Interviewer: The target is a thioredoxin domain-containing protein from Nitrospirota: MTAMGMARIPPGTSAASFDLPSLDGGRMGSKDFAGKVVLLNFWATWCGPCKDEMPSLGRLREQLDPNVFAVVTMTTDVQADGIRRFLAQLRVTLPVLFDEQQDVSRAFMVRGLPTTFLIAADGTVLARAVGPREWDSAAAVALMQQALGQK

The starting design is a 66-residue minibinder: DYDDYSEEEIEAVYELSLRALQIIQSQPATPEAKREVRRLLRELSKYPLFKMMPSGLRQAEEFLRQ

Folding the sequences together gives this model.
């Protein structure tokens, strides 16, 4: 059964690991999110539907406990100042990691934008969505809480 | 509606857009690079989904003006 139009992933499928430069400086990787349910979003500034959904990703992140839940975004864009202006205009605060060489995008088999993965606390991929969603809807919050209950 | 586009169109637009973006971000604006970006834009313009991506068009236009 697919909630939010997300396709369920066969049990035991592990998320690819990553270690990438962050918009805020330094690097972030899989280790920084260990033990958390992660909503991992792939996007680009040229992607209109990505822009359309980003405010709801920010609102979702604000609603759930950051000790157990994270929203992480990845982009092939490289222009940090442009990305900061883009997010500021949307009034969005989200982690942004730079996947300039597309190594992580390819490992997750991303073939369209936006693409979003729901990753369990143990690092397994639970679900994938291609296309925009309203991530702060009651259905989306319920899905995240269901994932948080899976141990 | 995004859900109305076929997987084939979504994948084609993604692949063509990434090829164009890779040139724009990592290559100097030589005549050869510009020719390839123009070709990719012509291919992209055939897809209705590309009309939802105006900022990609702006990035390509800036590159072509260099």
């Amino acid at each position: 059964m697919t909630a939010m139009g997300m396709a369920r992933i066969p049990p035991g499928t592990s998320a690819a690991s990553f270690d990438l430069p962050s918009l805020d400086g330094g690097r972030m990787g899989s280790k920084d999110f260990a033990g958390k349910v992660v909503l991992l979003n792939f996007w680009a500034t040229w992607c209109g539907p990505c822009k359309d959904e980003m405010p709801s990703l920010g609102r979702l992140r604000e609603q759930l406990d950051p000790n157990v839940f994270a929203v992480v975004t990845m982009t092939t864009d490289v222009q940090a100042d442009g990305i900061r202006r883009f997010l500021a205009q949307l009034r969005v605060t989200l982690p942004v990691l730079f996947d300039e060489q597309q190594d992580v995008s390819r490992a997750f088999m991303v073939r369209g934008l936006p693409t979003t993965f729901l990753i369990a606390a143990d690092g397994t991929v639970l679900a994938r969505a291609v296309g925009p969603r309203e991530w702060d809807s009651a259905a989306a919050v319920a899905l995240m809480q269901q994932a948080l209950g899976q141990k | 509606d995004y859900d109305d586009y076929s997987e084939e169109e979504i994948e084609a637009v993604y692949e063509l857009s990434l090829r164009a973006l890779q040139i724009i971000q990592s290559q100097p604006a030589t005549p050869e690079a510009k020719r390839e970006v123009r070709r990719l834009l012509r291919e992209l313009s055939k897809y209705p989904l590309f009309k939802m991506m105006p900022s990609g068009l702006r990035q390509a236009e800036e590159f072509l003006r260099q």

Where do they meet?

Designer: Mostly along target loops. The binder's S17, L21 and M53 surround target W46, while its Y2, E11 and Y14 cover target R111 to P114. Every structure here, and every gain, loss or tie in binding, is computed rather than measured.

Interviewer: Binder S26 has no lasting contact with the target. Tell me plainly whether S26K helps or harms binding.

Designer: It's predicted to help greatly, and is kept. The lysine, on the first helix, forms a salt bridge with target E100, probably anchoring this edge. Binder Q25 also gains hydrogen bonds to target D77 and V78.

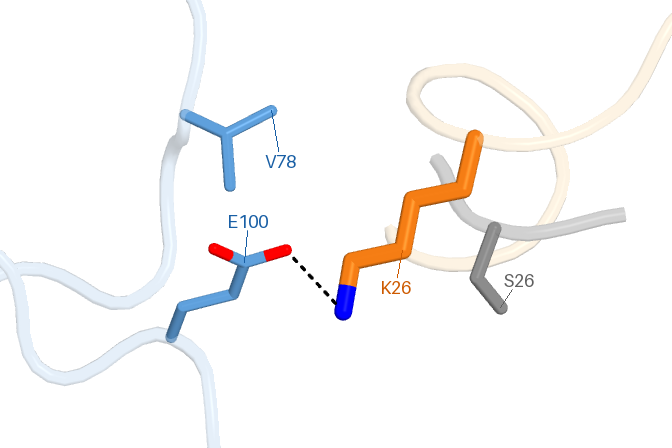
S26K, with the old side chain gray, the new one orange, and target V78 and E100 blue. These views use one predicted model apiece and draw its polar contacts as dashes; the text goes by what most predictions agree on, which may be fewer bonds.

Interviewer: In the binder's fourth helix, S55 rests against target W46 and G56 grazes it. Does S55D with G56L hurt or help?

Designer: It hurts in the model, so the pair is dropped. D55 pairs with target K51 and L56 still only grazes W46, but the binder shifts, and its Y2 loses target P49, L113 and P114. Either mutation could be responsible.

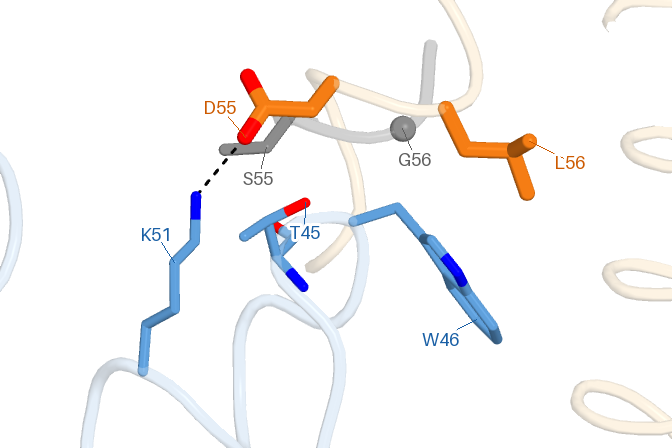
S55D and G56L, with target T45, W46 and K51.

Interviewer: Binder L18 touches target T76 and Q102. If we swap in L18I together with S55D, does the binder hold on any differently?

Designer: Yes, it's expected to hold on better, and both carry forward. I18 lies against target W46 and T76, and D55 forms a salt bridge with target K51. Shape, charge or both may contribute.

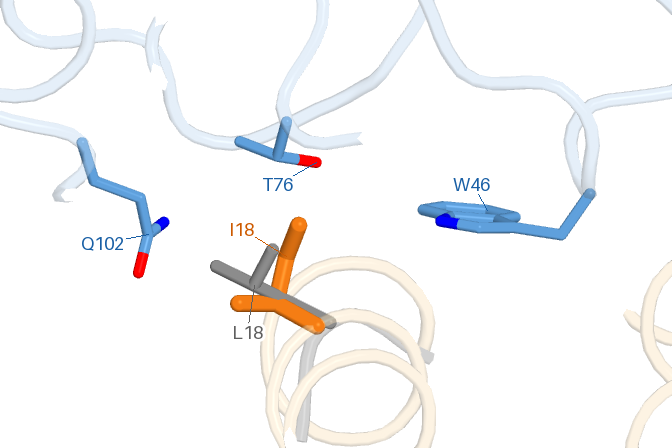
L18I, with target W46, T76 and Q102.

Interviewer: Binder S17 sits against target W46. Verdict on S17W?

Designer: Strongly detrimental, by prediction. The tryptophan still meets W46, but the binder moves, and its Y2 loses target L113, P114 and V130. The space seems too tight for a large ring.

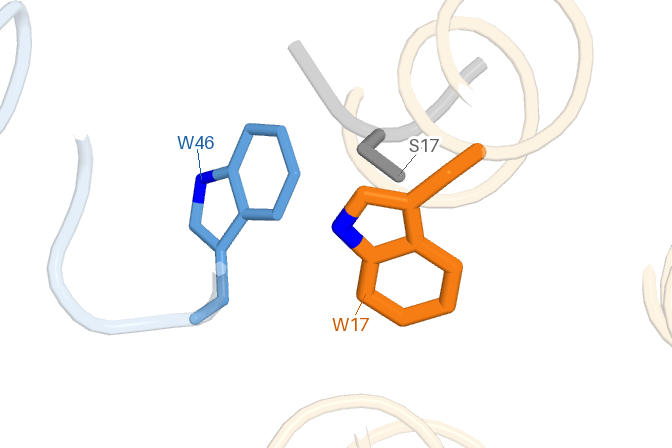
S17W, with target W46.

Interviewer: Binder I10 brushes target R111, G112 and V130, and binder K26 pairs with target E100. Would I10N with K26A hurt?

Designer: Yes, it's predicted to hurt badly. This mutant can't be placed reliably on the target, so its contacts are unknown. Losing the lysine's charge or the isoleucine's hydrophobic bulk could each matter.

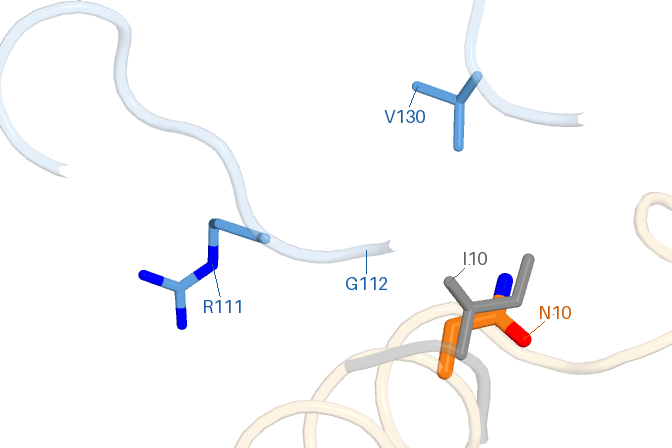
I10N, with target R111, G112 and V130.

Interviewer: Binder Y2 nestles among target P49, P114 and V130 to P132, and hydrogen-bonds to the L113 backbone. I'm considering ordering Y2L with K26R. Is it better or worse than the best design so far?

Designer: Far worse in predicted binding. L2 reaches only target G131. R26 trades the salt bridge for hydrogen bonds to the backbone of target T76 and E100. Both mutations give something up, so neither can be singled out.

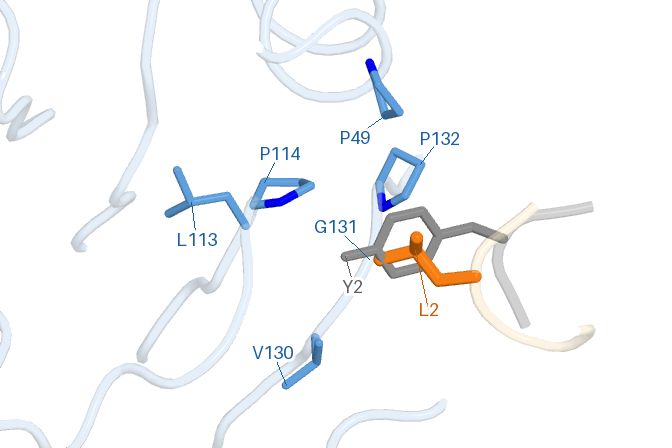
Y2L, with target P49, L113, P114 and V130 to P132.

Interviewer: M53, in a binder loop, spans target W46, C47 and P49. Plainly, does M53I help or harm?

Designer: It harms modelled binding severely. Isoleucine keeps only W46, probably because a shorter, branched side chain lacks methionine's flexible reach.

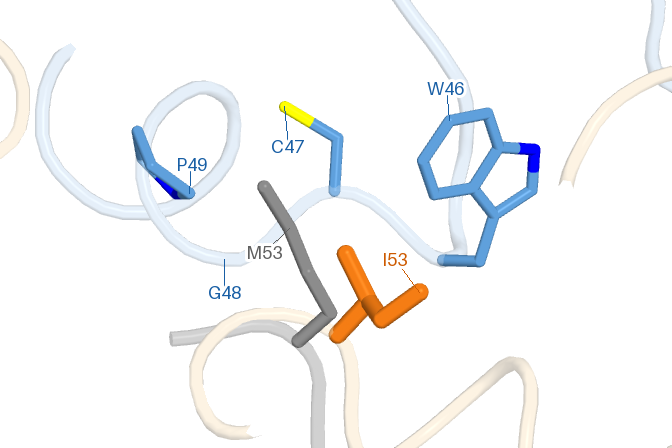
M53I, with target W46 to P49.

Interviewer: Binder Q22 hydrogen-bonds to target E100's backbone, and binder Q59 to target T45. Say whether Q22R with Q59L hurts or helps.

Designer: It's predicted to hurt. R22 bonds to target Q102 but sits near the target's R106, another positive charge, while L59 makes no consistent contact. Repulsion or the lost bonds may explain it.

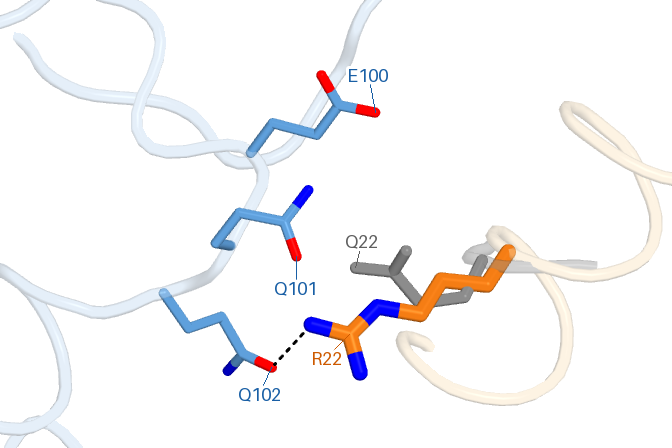
Q22R, with target E100, Q101 and Q102.

Interviewer: Binder Y14 lies along target W46 and V110 to L113, and binder Y2 has its bond to L113. Would Y2F with Y14W change the hold?

Designer: Yes, the computed hold is much weaker. Lacking the hydroxyl, F2 loses that bond, along with target P114. W14 loses target W46 and V110. Either tyrosine, or both, may be needed.

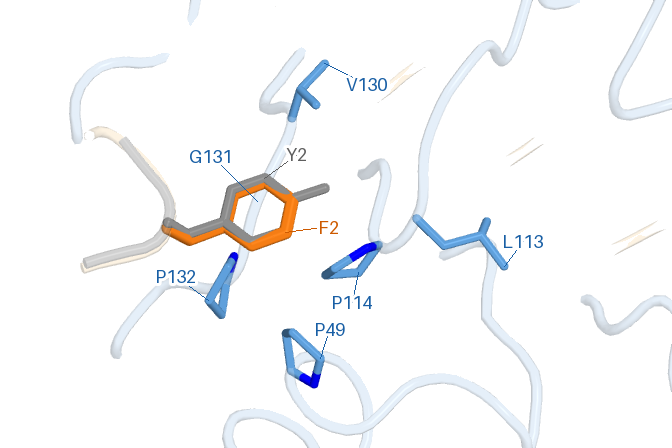
Y2F, with target P49, L113, P114 and V130 to P132.

Interviewer: Binder Q25 hydrogen-bonds to target D77 and the V78 backbone. Verdict on Q25E?

Designer: Detrimental, in the prediction. The glutamate keeps the V78 bond and adds contact with target Q79, but now sets a negative charge beside D77. That repulsion probably outweighs the gain.

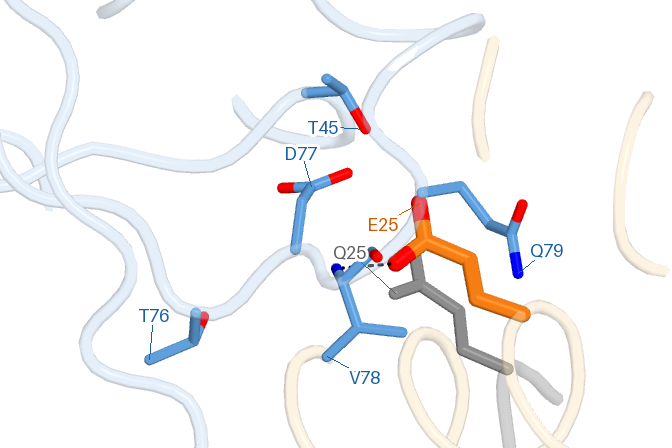
Q25E, with target T45 and T76 to Q79.

Interviewer: Would Q25N, at that same glutamine, hurt how the binder sticks?

Designer: Yes, it's expected to. Asparagine still touches target V78 but makes neither hydrogen bond, and binder K26 loses its salt bridge. One carbon shorter, the amide apparently can't reach.

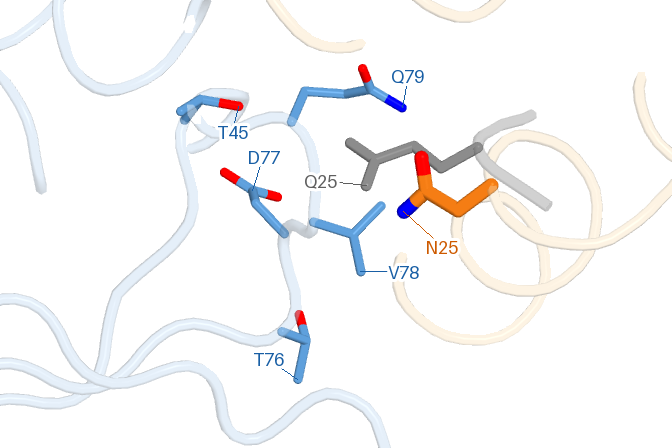
Q25N, with target T45 and T76 to Q79.

Interviewer: Back to binder M53, across target W46, C47 and P49. If I order M53L, should I expect better or worse binding?

Designer: Much worse, as modelled. Like isoleucine, leucine retains only W46, which suggests that being hydrophobic isn't enough without methionine's length.

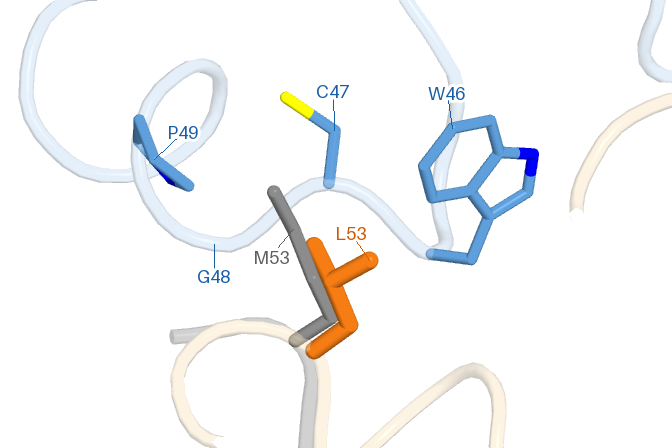
M53L, with target W46 to P49.

Interviewer: Binder L21 contacts target W46, T76 and D77. Tell me whether L21A helps or harms.

Designer: It helps predicted binding, and this mutant becomes the best design so far. Alanine only skims W46, so the contacts don't explain the gain. Less bulk may let the helix settle more comfortably.

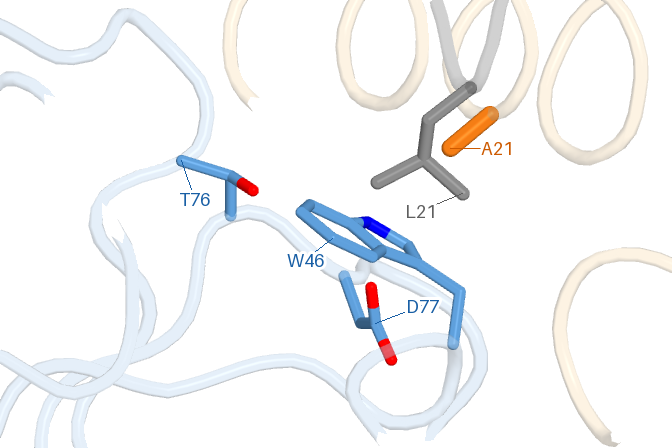
L21A, with target W46, T76 and D77.

Interviewer: Binder E11 forms a salt bridge with target R111. Does E11H hurt or help?

Designer: Neither, by prediction, so E11 stays. Histidine still leans on R111 and hydrogen-bonds to its backbone, perhaps making up for the lost bridge.

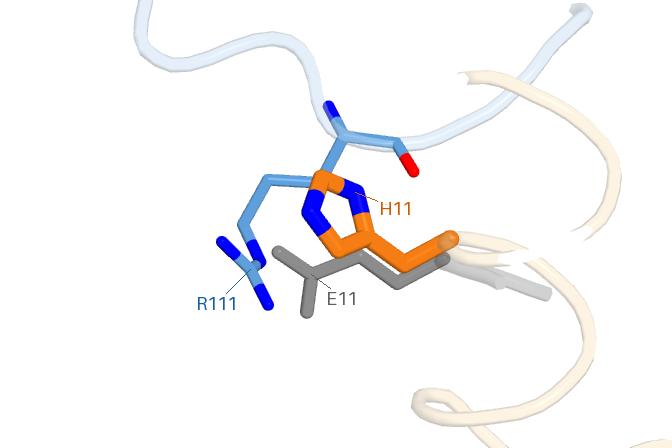
E11H, with target R111.

Interviewer: Binder Y2 sits among the target's prolines, and binder I10 lightly meets target R111 and G112. Does swapping in Y2E and I10K alter the hold?

Designer: Yes, the modelled hold drops sharply. E2 just grazes target L113, K10 just grazes R111, and binder M52 and M53 both lose target P49. Charges probably replace these hydrophobic side chains poorly, though their effects can't be separated.

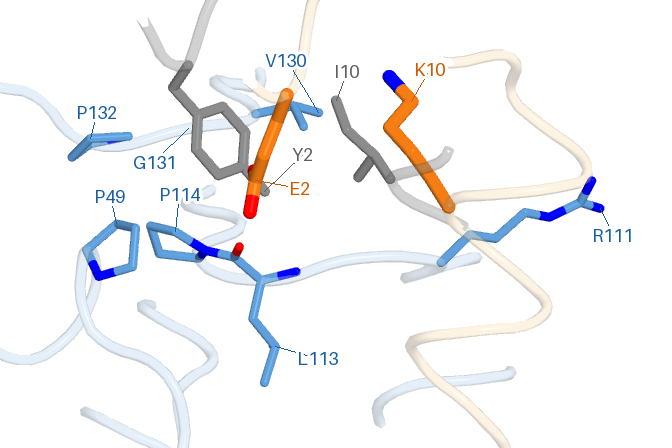
Y2E and I10K, with target P49, R111, L113, P114 and V130 to P132.

Interviewer: Binder G56 has only a glancing contact with target W46. Verdict on G56L alone?

Designer: Highly detrimental to computed binding. Leucine presses on W46, but binder M53 loses target P49 and binder Q59 loses target T45. Bulk here seems to displace other contacts, which may also explain the earlier pairing with S55D.

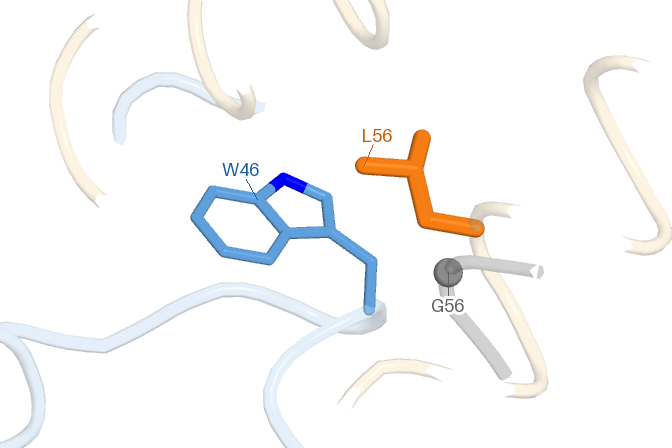
G56L, with target W46.

Interviewer: Given binder Q59's hydrogen bond to target T45, would Q59Y hurt?

Designer: No, no real effect is predicted, and Q59 stays. The ring lies against target T45 and W46, plausibly an even trade for the bond.

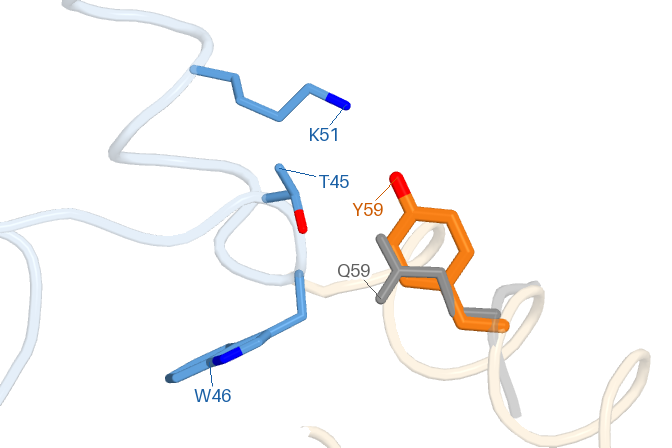
Q59Y, with target T45, W46 and K51.

Interviewer: Binder I10 hardly reaches target R111 and G112. Before I order I10G, is it better or worse than the best design so far?

Designer: Far worse; predicted binding falls steeply. Glycine only brushes R111, binder Y2 and M52 lose target P49, and binder M53 loses target C47. The cause is probably indirect: isoleucine may brace the binder's fold, and glycine tends to loosen helices.

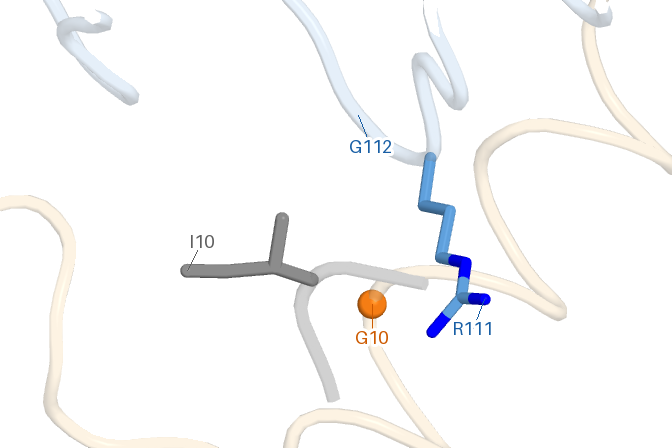
I10G, with target R111 and G112.

Interviewer: Which design comes out best overall?

Designer: The one carrying L18I, L21A, S26K and S55D, which has a confidently modelled interface and is predicted to bind far better than the start: DYDDYSEEEIEAVYELSIRAAQIIQKQPATPEAKREVRRLLRELSKYPLFKMMPDGLRQAEEFLRQ

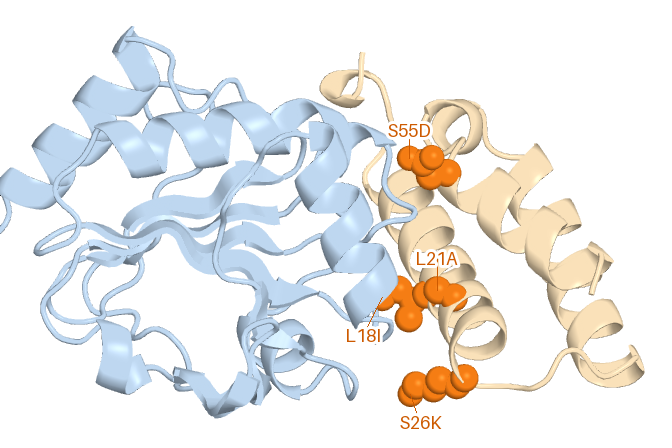
The final complex, with the target pale blue, the binder pale orange, and side chains that differ from the start as orange spheres.

Interviewer: So what does this target want from a binder?

Designer: The predictions favor a close fit around target W46: a long, flexible methionine at binder position 53, and small residues at 17, 21 and 56. For the target's acidic edge, they favor glutamine at 25, bonding to D77 and V78, and lysine at 26, facing E100. They also favor keeping the binder's isoleucine at 10, despite its faint contact.

Binder tyrosines at 2 and 14 cover the target's loop around L113, isoleucine at 18 meets W46, and aspartate at 55 pairs with K51, although support for these comes only from double mutants. Positions 11 and 59 tolerate histidine and tyrosine respectively. The predictions argue against bulk at 17 or 56, branched replacements at 53, a shorter or acidic side chain at 25, and glycine at 10.